Target, the crAss001_48 related protein from Paraburkholderia phosphatilytica: MMSDYQARVIEEFEELSDRLVKLQAFITSSPVHAALPDDERTRLAAQCAAMTTYAYVLLERIKAFGGLAA

Starting nanobody, numbered sequentially: QVQLQESGGGLEQAGDSLRLSCAASGLTSSNFAIGWFRQAPGKEREFVAYIRWSDGITYYTNSVKGRFTISRDNAKNTVYLQMNSLKPEDTAVYYCARGSVPLNLMNPNTQLYWGQGTQVTVSS

Nothing here was measured: all structures and outcomes are computed predictions.

## Mutant 1: P102A

P102A, in CDR3, ranked higher than the start and became the reference. Alanine kept proline's packing against target L20 and V21 and its backbone hydrogen bond to Q24, but no longer touched S17. Binder S100 lost its hold on target F13 and S17, while binder Y113 gained a hydrogen bond to target E14. Removing the ring may have let the loop settle differently.

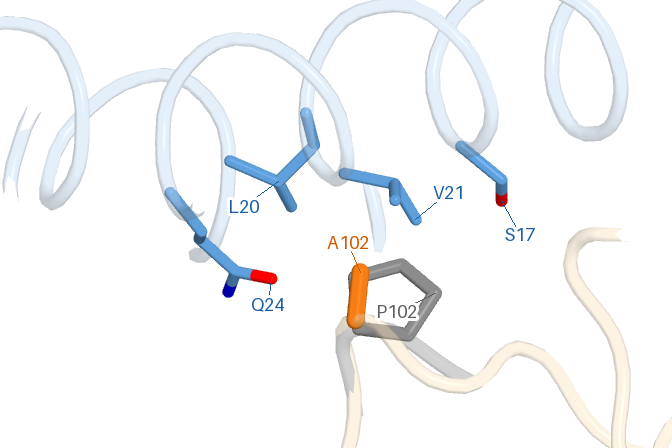
P102A beside target S17, L20, V21 and Q24, with the old side chain gray, the new one orange and target residues blue. Only one of the repeated predictions is pictured each time, with dashes for its possible hydrogen bonds; the text goes by what most predictions agree on, which may be fewer bonds.

## Mutant 2: S30R

S30R, in CDR1, left predicted binding essentially unchanged and was not kept. Neither serine nor arginine engaged the target consistently.

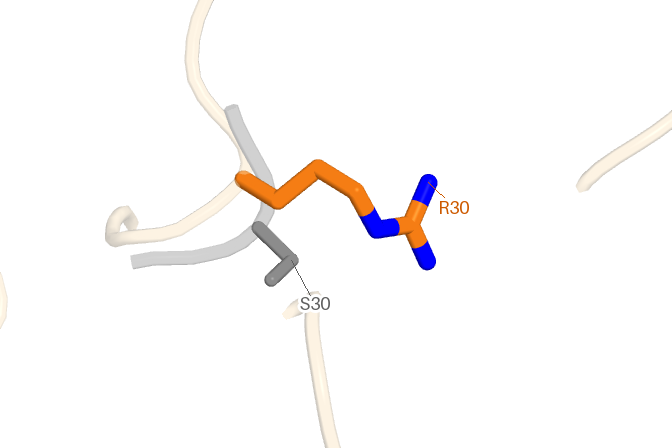
S30R, with no target residue near enough to draw.

## Mutant 3: S29E and L103I

S29E in CDR1 with L103I in CDR3 ranked far lower. In the reference, S29 hydrogen-bonded to target D18, and L103 lay against target F13 and Y56. The mutant could not be placed reliably. Repulsion between acids or a poorly fitting branched isoleucine could be responsible.

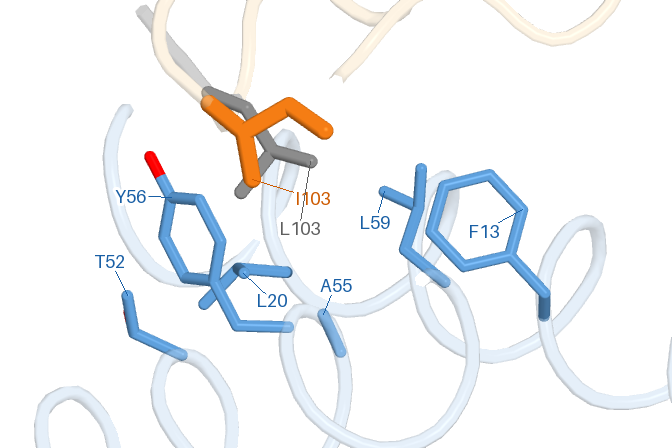
L103I among target F13, L20, T52, A55, Y56 and L59.

## Mutant 4: A102P and N107D

The CDR3 pair A102P and N107D was predicted to weaken binding. Position 107 made no stable contact either way. With proline back, binder S100 regained its starting contacts and Y113 lost its bond to target E14. This mirrored mutant 1, pointing to proline as the cause.

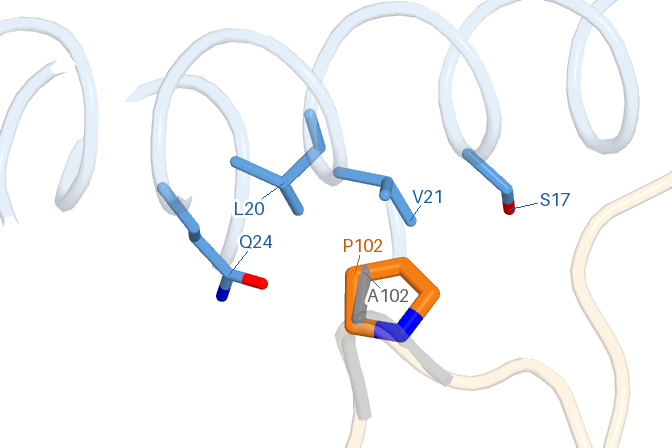
A102P beside target S17, L20, V21 and Q24.

## Mutant 5: R98Q and A102T

With R98Q and A102T in CDR3, predicted binding was much weaker, and no dependable complex emerged. Glutamine could not keep arginine's salt bridge to target E14, and threonine may have crowded target L20 and V21, where alanine had fitted. This mutant did not separate the two effects.

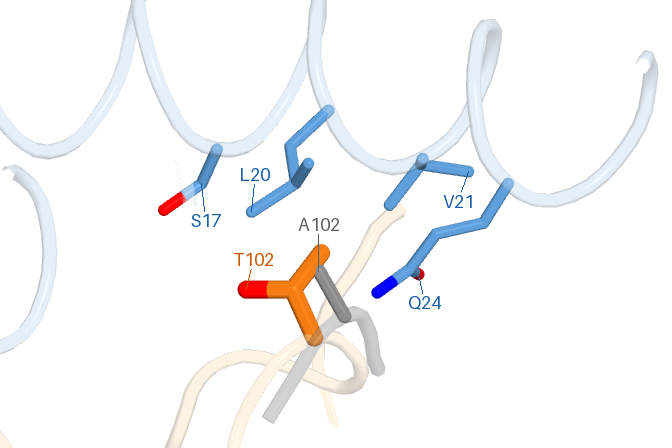
A102T near target S17, L20, V21 and Q24.

## Mutant 6: L103F and L112Q

Combining L103F and L112Q in CDR3 was computed to be unfavorable. F103 retained target F13 and Y56 and added A55. Q112 retained target F13 and L59 but exchanged packing against I62 for a hydrogen bond to E14, which lost its bond to binder Y113. Added contacts may not have offset a polar amide on a hydrophobic patch, though neither change was isolated.

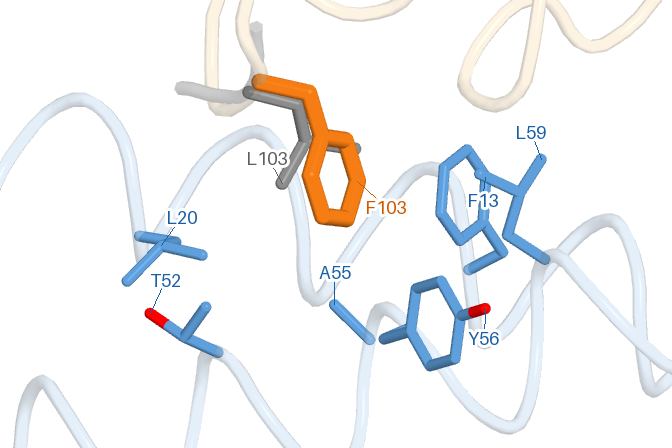
L103F among target F13, L20, T52, A55, Y56 and L59.

## Mutant 7: A102F and L112F

A102F with L112F greatly reduced predicted binding. Alanine had rested against target L20 and V21, and leucine against target F13, L59 and I62. Either site may lack room for an aromatic ring, but the mutant's placement was too uncertain to tell.

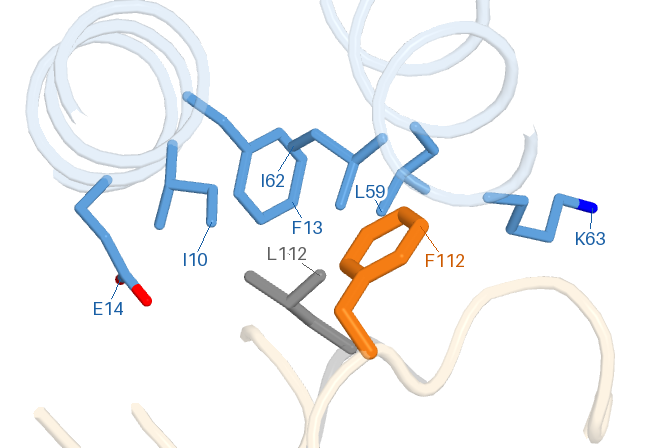
L112F laid onto the reference's pose, with target I10, F13, E14, L59, I62 and K63.

## Mutant 8: V101P and A102G

The adjacent CDR3 changes V101P and A102G ranked lower. Proline preserved valine's contact with target V21. Glycine kept the backbone bond to target Q24 but lost the packing against L20 and V21. That suggested alanine's methyl group mattered, although proline could have contributed.

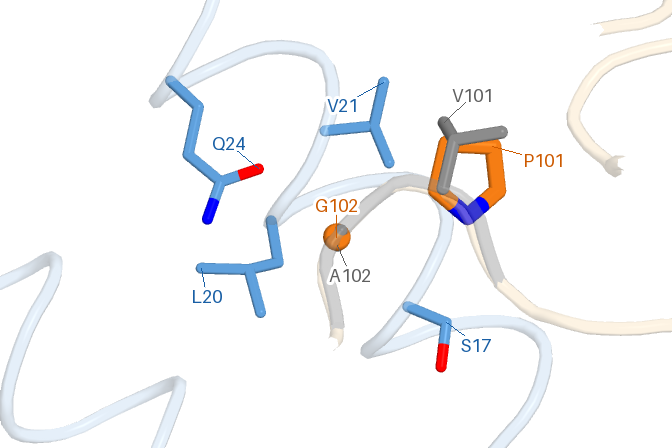
A102G and V101P beside target S17, L20, V21 and Q24.

## Mutant 9: R98Q

R98Q alone ranked about level with the reference and was not kept. The salt bridge to target E14 disappeared without replacement, so it seemed dispensable here. This implicated A102T, alone or in combination, in mutant 5's large drop.

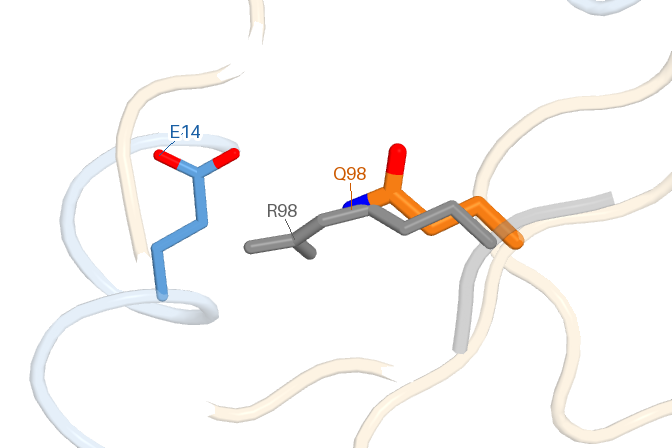
R98Q beside target E14.

## Mutant 10: S30R and S100Y

S30R with the CDR3 change S100Y improved predicted binding, and both entered the reference. Serine 100 had only grazed target S17 and V21, whereas tyrosine packed against target F13 and E14 and hydrogen-bonded to E14. R30 made no lasting contact and had been neutral alone, so tyrosine's large ring and polar tip probably supplied the gain.

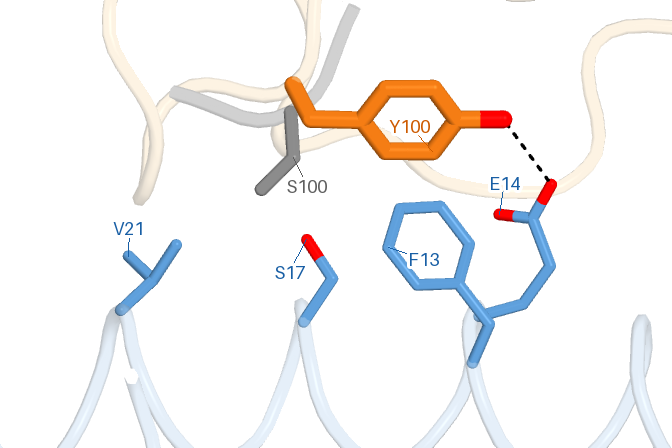
S100Y with target F13, E14, S17 and V21.

## Mutant 11: V101P and N109A

V101P and N109A, both in CDR3, were predicted to strengthen binding and were carried forward. Where valine had packed against target V21, proline only brushed V21 and Q24. Alanine kept asparagine's backbone bond to target K63, which binder L112 now also touched. These contacts explained little; proline may have stiffened the loop in a useful shape.

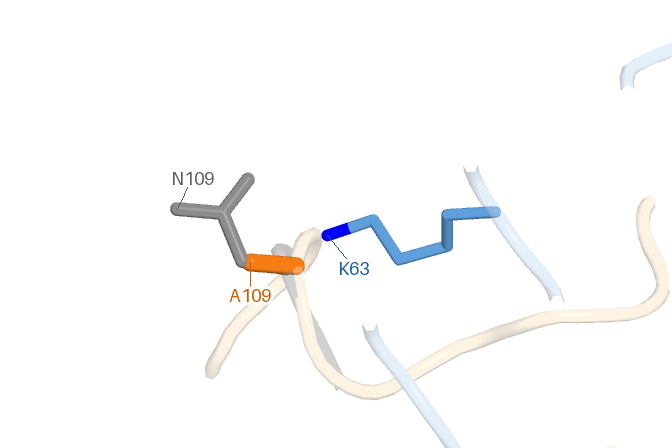
N109A beside target K63.

## Mutant 12: Y100A and P101V

Y100A with P101V ranked far lower. Alanine still touched target F13 but lost tyrosine's packing and hydrogen bond with E14, while valine restored packing against target V21. Binder S29 lost its bond to target D18. New contacts from binder R30 to target E11, E14 and E15 did not compensate. The result fitted an important role for Y100, though losing proline may also have mattered.

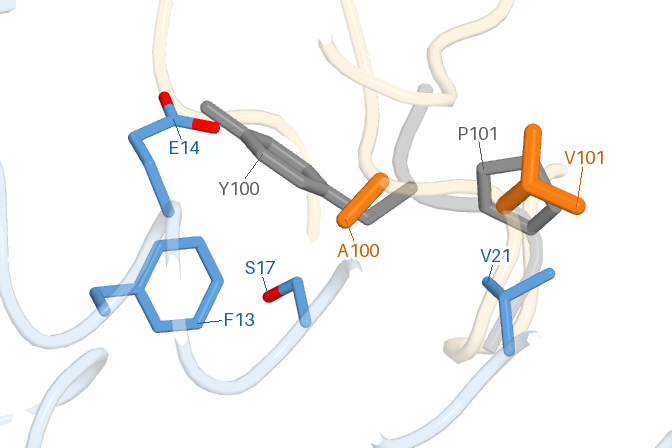
Y100A and P101V with target F13, E14, S17 and V21.

## Mutant 13: N31Y and N107D

With N31Y in CDR1 and N107D, predicted binding was stronger, and this mutant became the reference. N31 had touched only target V21, whereas tyrosine spanned D18, V21 and K22 along the target helix. Position 107 still made no stable contact, so the ring's broader coverage was the likelier explanation, though it was not tested alone.

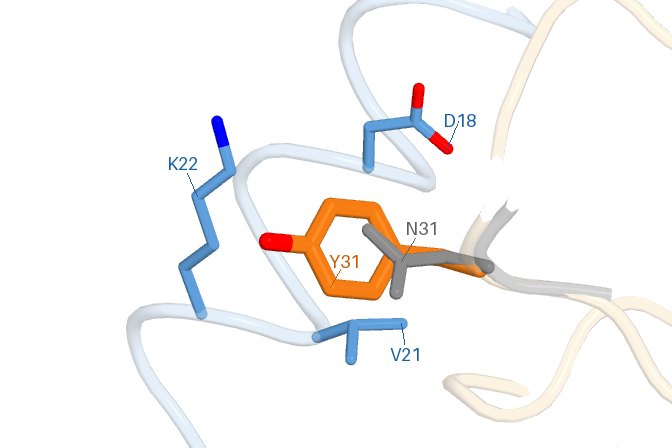
N31Y beside target D18, V21 and K22.

## Mutant 14: T28I and A109N

T28I in CDR1 with A109N was computed to be roughly neutral, and the reference stood. Neither residue at 28 engaged the target. Position 109 bonded to target K63 through its backbone with either side chain, hinting that V101P mattered more in mutant 11.

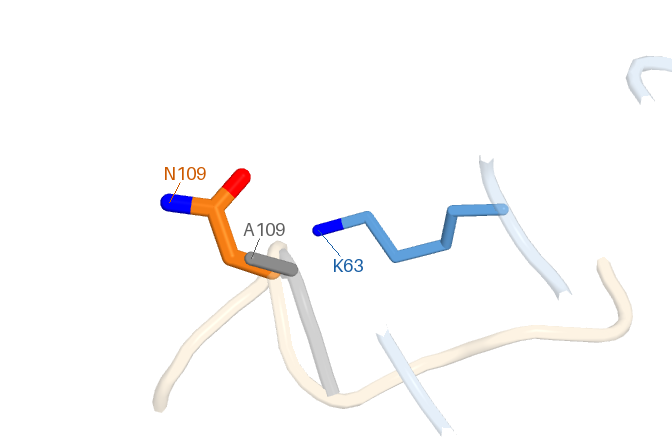
A109N beside target K63.

## Mutant 15: Q111Y

Q111Y, in CDR3, ranked about the same and was not retained. Neither side chain made a persistent target contact, and a new backbone hydrogen bond between binder N104 and target Y56 brought no evident benefit.

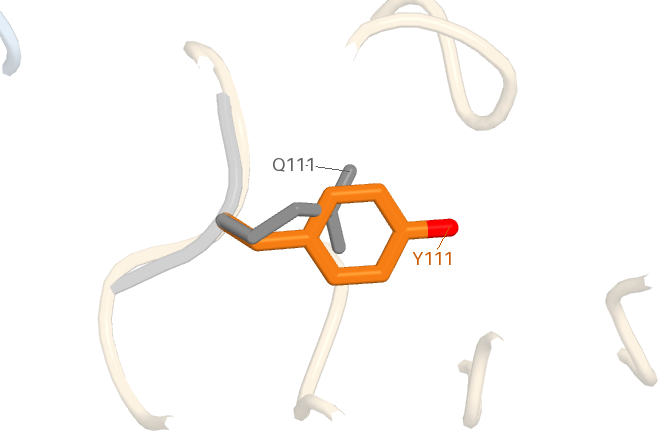
Q111Y, with no target residue close enough to show.

## Mutant 16: R98G and Y113H

The CDR3 changes R98G and Y113H were computed to be strongly unfavorable. R98 had paired with target E14 and Y113 had rested on target L68, but the mutant gave no trustworthy binding geometry. Since glutamine had been tolerated at 98, the lost salt bridge alone seemed an insufficient explanation. Glycine may have loosened the loop's base, or histidine may have fitted poorly.

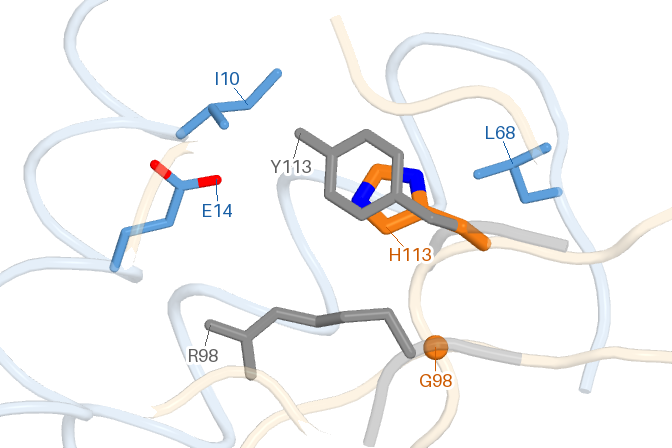
Y113H and R98G with target I10, E14 and L68.

## Mutant 17: P108E and A109N

After P108E and A109N in CDR3, predicted binding was about unchanged, and neither was kept. Position 108 had no regular target partner before or after. N109 only skimmed target L59 and K63, losing the backbone bond at no apparent cost.

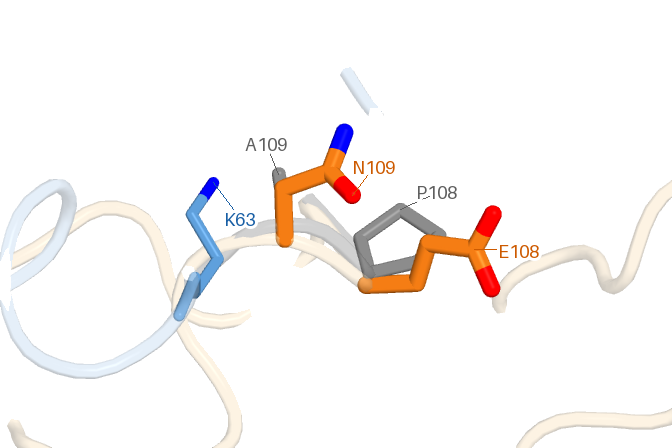
A109N and P108E with target K63.

## Mutant 18: Q111Y and Y113S

Q111Y with Y113S ranked alongside the reference, which stayed. Position 111 again made no stable contact, and binder N104 again bonded to target Y56. Serine lost Y113's packing against target L68, suggesting that contact was dispensable and making glycine the likelier cause in mutant 16.

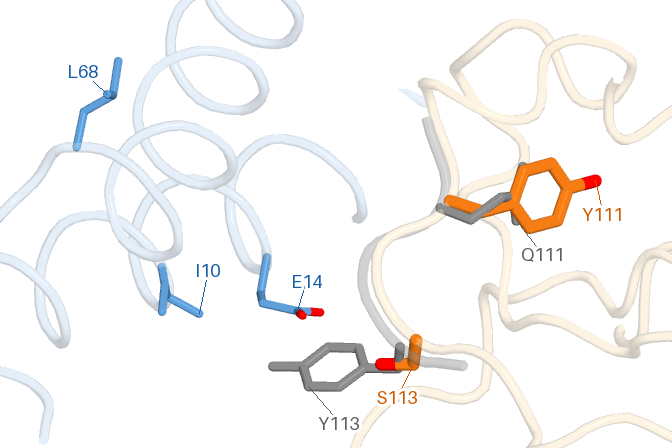
Y113S and Q111Y with target I10, E14 and L68.

## The final design

Mutant 13 was the best overall and ranked far higher than the start, with a confidently predicted interface. It carried S30R, N31Y, S100Y, V101P, P102A, N107D and N109A.

Final sequence: QVQLQESGGGLEQAGDSLRLSCAASGLTSRYFAIGWFRQAPGKEREFVAYIRWSDGITYYTNSVKGRFTISRDNAKNTVYLQMNSLKPEDTAVYYCARGYPALNLMDPATQLYWGQGTQVTVSS

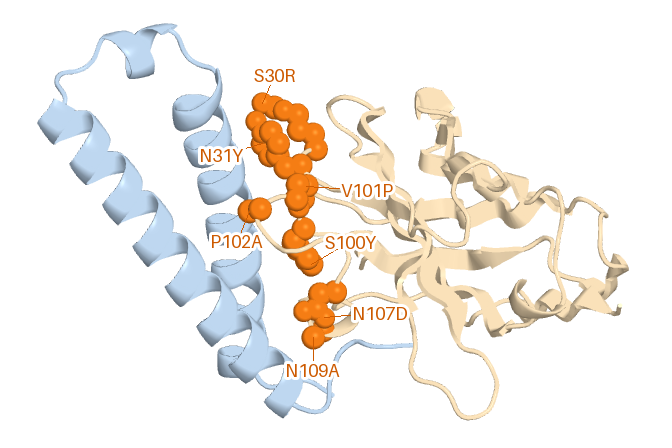
The final complex, with the target pale blue, the binder pale orange and side chains that differ from the start as orange spheres.

## What this target wants

The predictions favored a largely hydrophobic CDR3 against the target's helices: leucines at 103 and 112 over target F13, Y56, L59 and I62, and a small alanine at 102 against target L20 and V21, probably best preceded by proline. They also favored tyrosines where polar and nonpolar surfaces meet, at 100 against target F13 and E14, and at 31 against target D18, V21 and K22. Binder positions 28, 30, 107, 108, 109 and 111 appeared tolerant.

The predictions disfavored proline, glycine or bulkier residues at binder 102, alanine at 100, glycine at 98, glutamate at 29 near target D18, and the tested replacements for either leucine. Most of these cautions rest on paired changes, so their individual costs remain uncertain.